# Fitting a nanobody to a Halomonas plasmid-related protein

A binding site that mixes greasy and charged side chains poses two problems at once. Hydrophobic groups reward close packing, while polar groups need new partners when they lose their water. This mostly helical site, on a plasmid-related protein from Halomonas, has both: leucines and tyrosines alongside acidic and basic residues.

The target sequence, possibly one domain of the full protein: MKDTKLSLEESLLNKYGPLLTMPQLADLLHRSPDGLRIALQSRQPYTEEINKAKLKIGRRVYFRASQIAELLNSDRLCGDRG

The starting binder, a 118-residue nanobody: QVQLVQSGGGLVQAGGSLRLSCAASVRISSIITMGWYRQAPGKQRELVADIVGKSLAFYADSGKGRFTISRDNAKNTVYLQMNRLKPEDTAVYYCHAYDPLNPDRSAWGQGTQVTVSS

Every structure and binding effect here comes from a prediction model, with no laboratory test behind it. Residues are numbered sequentially along each chain, without an antibody numbering scheme.

At the start, the binder's CDR2 loop lies against target residues including L29, R31 and Y46, while CDR3 reaches D27, L28, H30 and a helix carrying S11, L12 and K15. A script picks the swaps, always in the binder, and each mutant is compared with the working design, the best so far.

## S55R, A57I and F58Y

Following S55R, A57I and F58Y, predicted binding is enhanced. In CDR2, S55 touches target C78, whereas the longer R55 lies along D75, R76 and L77 and hydrogen-bonds to the D75 backbone. Binder K54 also gains a salt bridge to target D75. I57 makes no steady contact, and Y58 only grazes target R31, where F58 rests on both R31 and Y46. The new polar contacts may explain the gain, though no single swap can claim it. All three enter the working design.

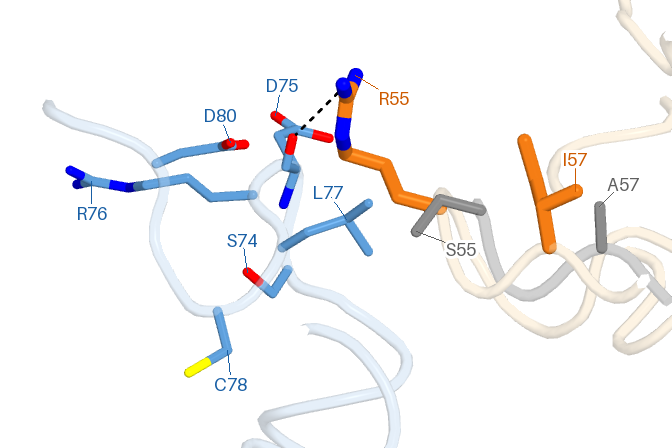
S55R and A57I near target residues S74 to C78 and D80, with old side chains gray, new ones orange and the target's residues blue. Throughout, dashed lines are the polar contacts of just the one model drawn; only those that persist from model to model count as bonds in the text.

## L56I, Y98W and P100Y

L56I, Y98W and P100Y together appear highly detrimental to predicted binding, and the model cannot place the binder reliably. In the working design, L56 sits on target Y46 and L71, Y98 hydrogen-bonds to target D27 and leans on H30, and P100 covers target L28. Three contact points change shape at once, so the cause stays unresolved.

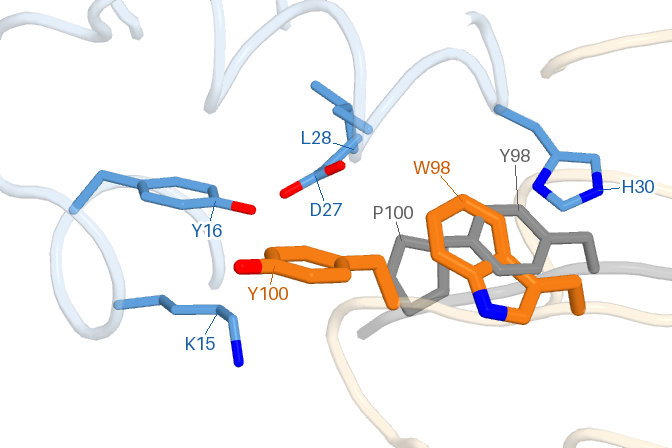
P100Y and Y98W with target K15, Y16, D27, L28 and H30.

## V52W

With V52W, the modelled interface is likely better than the working design's. In CDR2, valine reaches only target L29. Tryptophan spreads across L29, R31, Y46 and L72 and hydrogen-bonds to the L29 backbone, while binder Y58 settles onto target Y46. The polar links from binder K54 and R55 to target N73 and D75 disappear, but broader packing seems to outweigh them. W52 is carried forward.

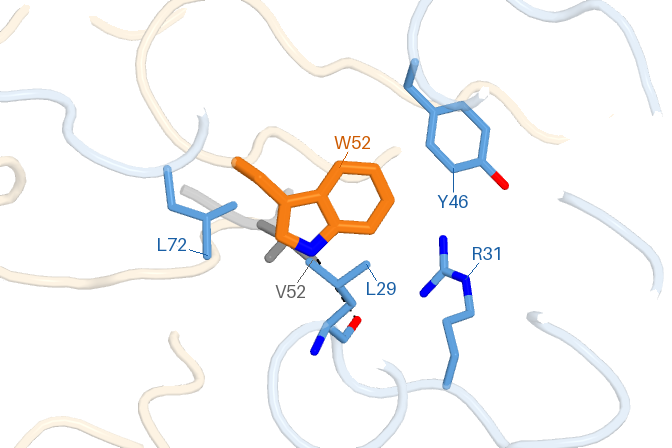
V52W among target L29, R31, Y46 and L72.

## T33A, K54H and I57L

The T33A, K54H and I57L mutant is one to drop, with much weaker predicted binding and no trustworthy pose. The original contacts are modest: K54 rests on target S74, while T33 in CDR1 and I57 just brush target L28 and Y46, respectively. They do not explain so large a loss.

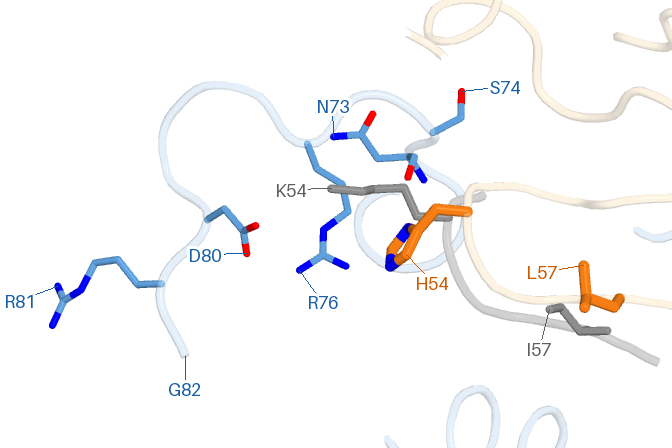
K54H and I57L with target N73, S74, R76 and D80 to G82.

## R27L, G53W and Y98R

Once R27L, G53W and Y98R are introduced, the predicted interaction weakens sharply and the pose becomes uncertain. Binder R27 has no steady contact to lose. G53, however, lies close to target L71 through S74, where tryptophan may not fit, and arginine at 98 removes the ring that rests on target H30. Either could be responsible.

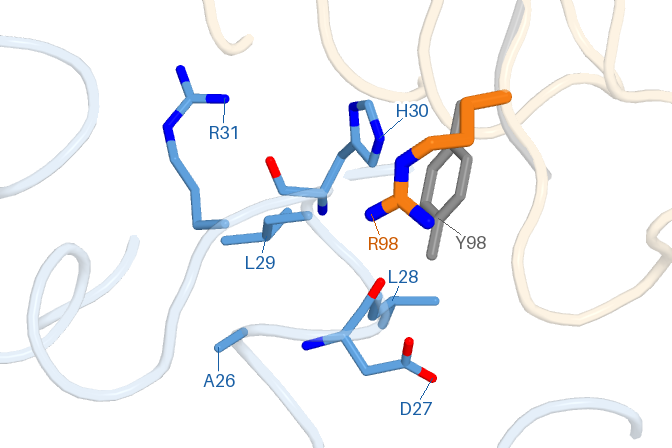
Y98R laid onto the earlier design's pose, with target A26 to R31.

## W52A and L101F

W52A with L101F counts as affinity-enhancing in the prediction. Alanine gives up tryptophan's broad contacts and only skims target L29 and L72. In CDR3, phenylalanine keeps leucine's contacts with target S11, L12, K15 and L28 and adds L8, a good match for this leucine-rich patch. The pose shifts, bringing binder L56 onto target L72 and binder Y58 onto target A39 and Q44.

A smaller residue 52 may let its neighbors settle in, but the two effects cannot be separated. Both swaps join the working design.

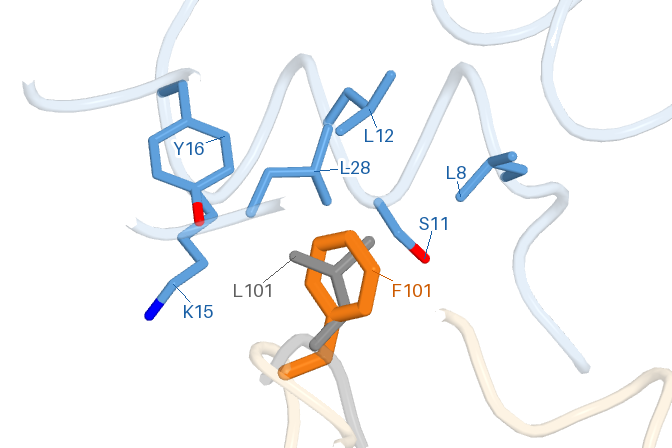
L101F against target L8, S11, L12, K15, Y16 and L28.

## R55G, Y58F and S106D

Following R55G, Y58F and S106D, predicted binding is essentially unaltered. R55 and S106 have no steady contact in the working design, and their replacements only brush target Y46 and H30, respectively. F58 gives up target A39, Q44 and Y46 and grazes R31. In the shifted pose, binder L56 leaves target L71 and L72, while binder I32 finds target L28 and L29, perhaps compensating. The working design stays.

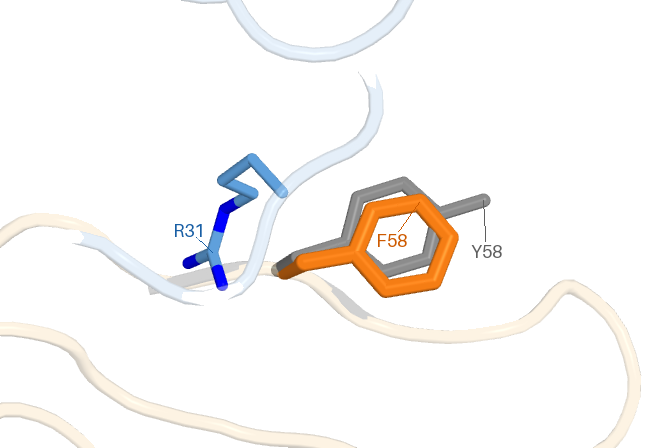
Y58F beside target R31, with the old binder laid onto the new pose.

## R27K, M34I and N102D

R27K, M34I and N102D appear inconsequential for predicted binding. None of the original residues holds a steady contact, and of the new ones only D102 brushes the target, at R76. Binder S29 and I32 pick up target D75 and R76, respectively, without a net benefit, so the swaps are left behind.

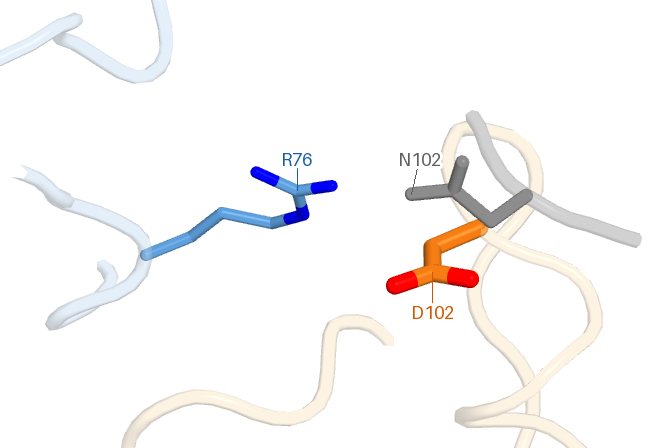
N102D near target R76.

## Y58L

With Y58L, the modelled interface is likely far worse than the working design's. Tyrosine spans target A39, Q44 and Y46, whereas leucine only grazes R31. The pose moves, binder L56 leaves target L71, and binder Y59 loses its backbone hydrogen bond to target Q44. Since phenylalanine is tolerated in another mutant, the flat ring probably matters more than the hydroxyl, although F58's similarly sparse contacts do not show why.

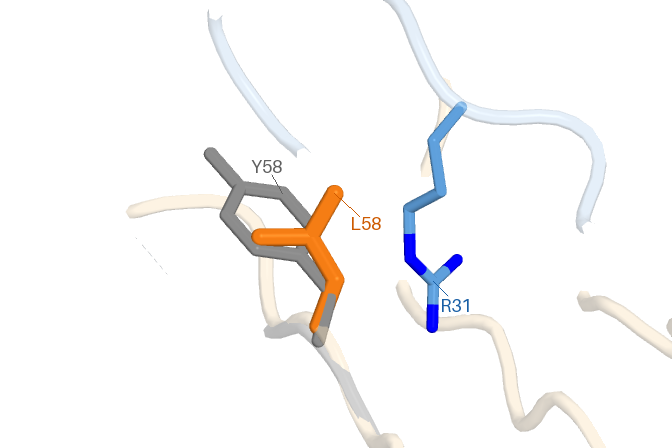
Y58L beside target R31, with the old binder laid onto the new pose.

## L56W

The L56W mutant is a drop, predicted to bind far worse. Leucine nests among target Y46, I50, L71 and L72. Tryptophan keeps Y46 but trades the other three for L29 and A39. This hydrophobic hollow seems to fit leucine and turn the larger, rigid ring away.

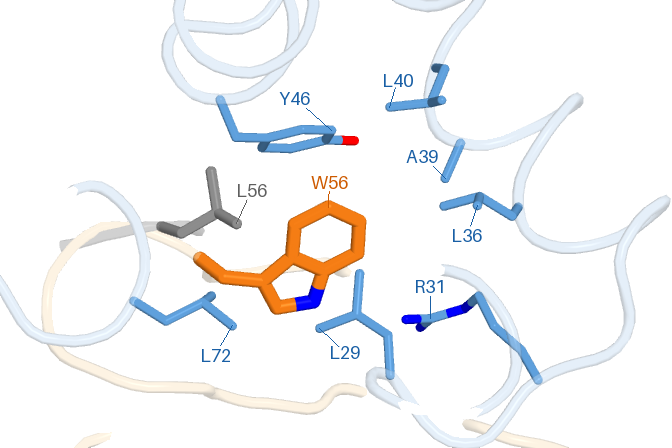
L56W with target L29, R31, L36, A39, L40, Y46 and L72.

## R27K, I32V and N102D

Once R27K, I32V and N102D are introduced, the predicted interaction persists much as before. In CDR1, I32 lightly touches target L8, L28 and L72, and the shorter valine brushes only L28. Positions 27 and 102 make no steady contact. Even a salt bridge from binder K54 to target D75 brings no clear gain, and nothing is carried forward.

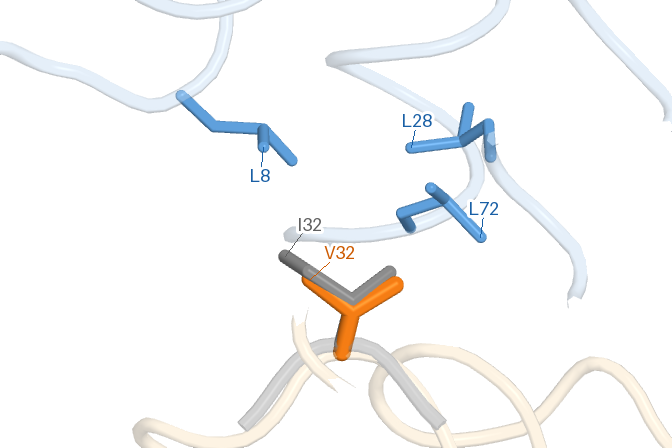
I32V near target L8, L28 and L72.

## A52G, R55Q and Y58S

A52G, R55Q and Y58S register as strongly affinity-reducing in the model, which finds no dependable pose. Serine removes the ring that covers target A39, Q44 and Y46, a plausible cause given Y58L. Glycine also removes the methyl near target L29 and L72 and may loosen CDR2. R55 has no steady contact to give up.

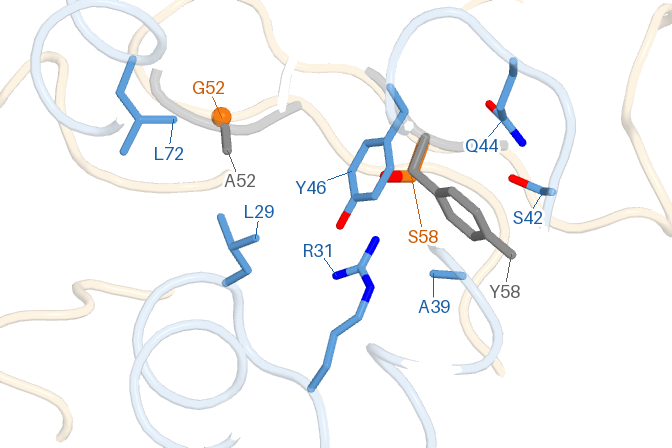
Y58S and A52G laid onto the earlier design's pose, with target L29, R31, A39, S42, Q44, Y46 and L72.

## R27K

Following R27K alone, predicted binding is about the same. This CDR1 swap keeps the positive charge, and neither side chain steadily contacts the target. Binder F101 additionally reaches target Y16, to no clear effect. The working design keeps arginine.

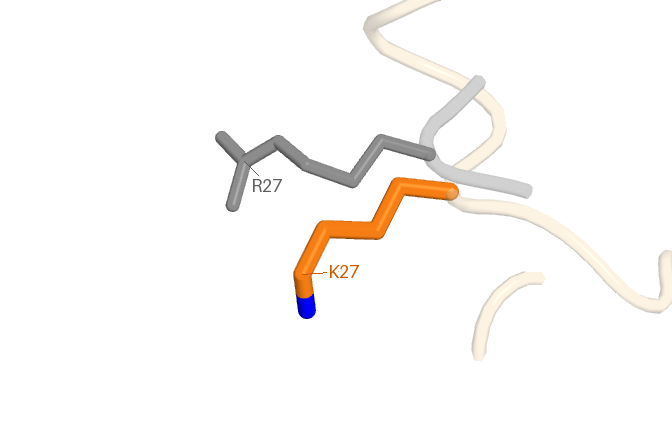
R27K, with no target residue close enough to be drawn.

## A52G and I57Y

A52G with I57Y appears very detrimental to predicted binding. Glycine loses alanine's light touch on target L29, and Y57 brushes only target Y46, where isoleucine also reaches Q44. Binder Y58 slips off target A39 and Q44, and binder Y59 loses its hydrogen bond to Q44. A new salt bridge from binder R55 to target D80 does not rescue the mutant. Either swap may be unseating this stretch of CDR2.

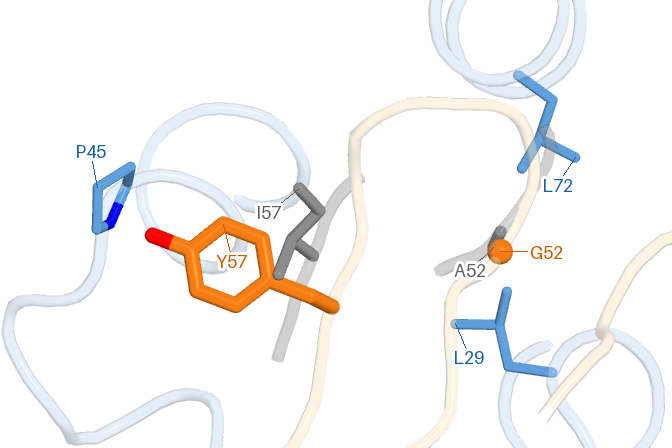
I57Y and A52G with target L29, P45 and L72.

## P103K

With P103K, the modelled interface is likely on a par with the working design's. Neither proline nor lysine makes steady contact from this CDR3 position, so the added charge seems to have no partner. Proline stays.

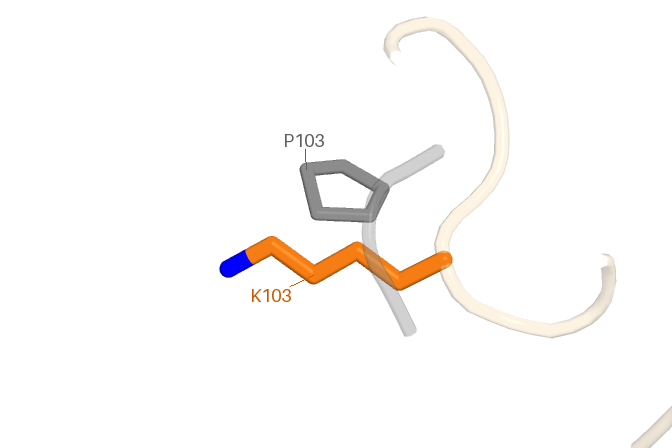
P103K, too far from the target for any of its residues to be drawn.

## T33E, D50M and G53F

The T33E, D50M and G53F mutant is a drop, with far weaker predicted binding and no reliable placement. Each swap has a plausible cost. Methionine cannot make D50's salt bridge to target R31, glutamate brings a charge to a position beside target L28, and phenylalanine adds bulk where G53 skims target L72.

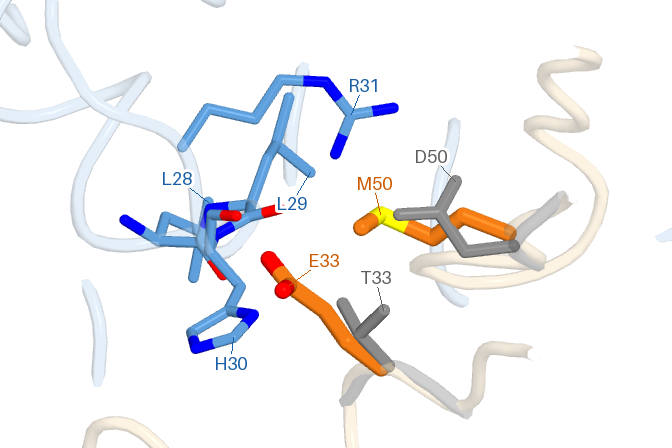
T33E and D50M laid onto the earlier design's pose, with target L28 to R31.

## G53Y, K54N and Y59L

Once G53Y, K54N and Y59L are introduced, the predicted interaction weakens greatly. Y53 does rest on target L72, but the pose shifts. K54's backbone hydrogen bond to L72 and its contact with N73 give way to N54 grazing target D75, and L59 lacks Y59's bond to target Q44. Binder L56 also loses target I50 and L71. Every mutant with a ring at 53 fares badly, which suggests crowding, though each carries other swaps too.

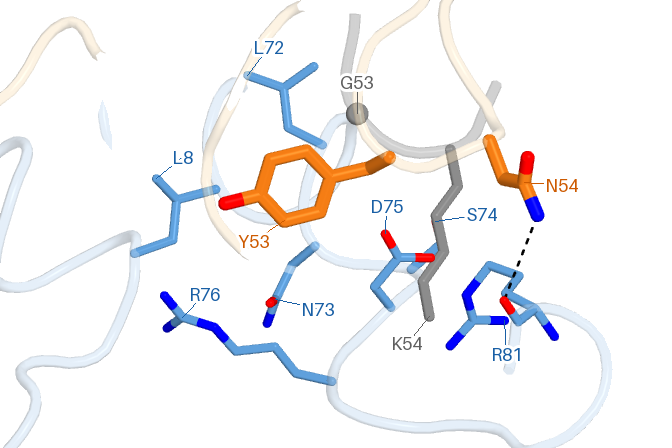
G53Y and K54N with target L8, L72 to R76 and R81.

## R55M, Y98H and F101W

R55M, Y98H and F101W come out affinity-neutral in the prediction. Position 55 still makes no steady contact. Histidine preserves tyrosine's hydrogen bond to the target D27 backbone and its packing on H30. Tryptophan covers the same patch as F101 and adds a hydrogen bond to the target S11 backbone. These rings seem to be workable substitutes, but the working design stands.

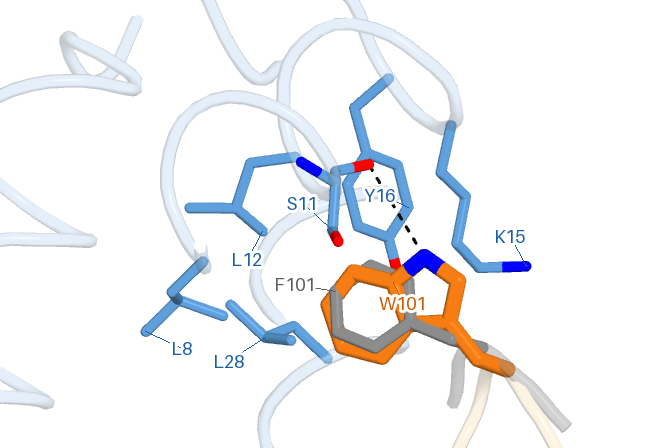
F101W against target L8, S11, L12, K15, Y16 and L28.

## The overall best design

The best design is the one reached with W52A and L101F. Relative to the start it carries V52A, S55R, A57I, F58Y and L101F, and it is predicted to bind far better, with a confidently modelled interface.

Its sequence: QVQLVQSGGGLVQAGGSLRLSCAASVRISSIITMGWYRQAPGKQRELVADIAGKRLIYYADSGKGRFTISRDNAKNTVYLQMNRLKPEDTAVYYCHAYDPFNPDRSAWGQGTQVTVSS

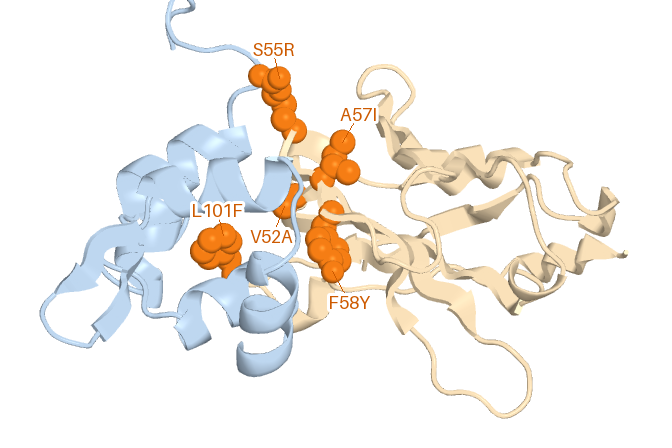
The whole final complex, with the target pale blue, the binder pale orange and the side chains that differ from the start as orange spheres.

## What this target wants

The predictions favor two well-fitted hydrophobic contact regions. In CDR2, they favor leucine at 56, among target Y46, I50, L71 and L72, and an aromatic ring at 58, where tyrosine covers target A39, Q44 and Y46. In CDR3, phenylalanine or tryptophan at 101 suits target L8, S11, L12, K15 and L28, with binder P100 also on L28. Position 52 depends on context: tryptophan beats valine, yet alanine paired with F101 does better still.

Polar contacts complete the modelled interface. Binder D50 pairs with target R31, the backbones of binder K54 and Y59 bond to target L72 and Q44, and binder Y37 and H96 meet target H30. At 98, tyrosine or histidine can both bond to the target D27 backbone and rest on H30.

The clearest swaps to avoid are L56W and Y58L, each costly alone in the model. Glycine at 52, rings at 53 and loss of the acid at 50 are also suspect, though seen only in combinations. The swaps tried at 27, 34, 102, 103 and 106 offer no predicted gain, and an extra peripheral salt bridge does not seem to make up for disturbed packing in CDR2.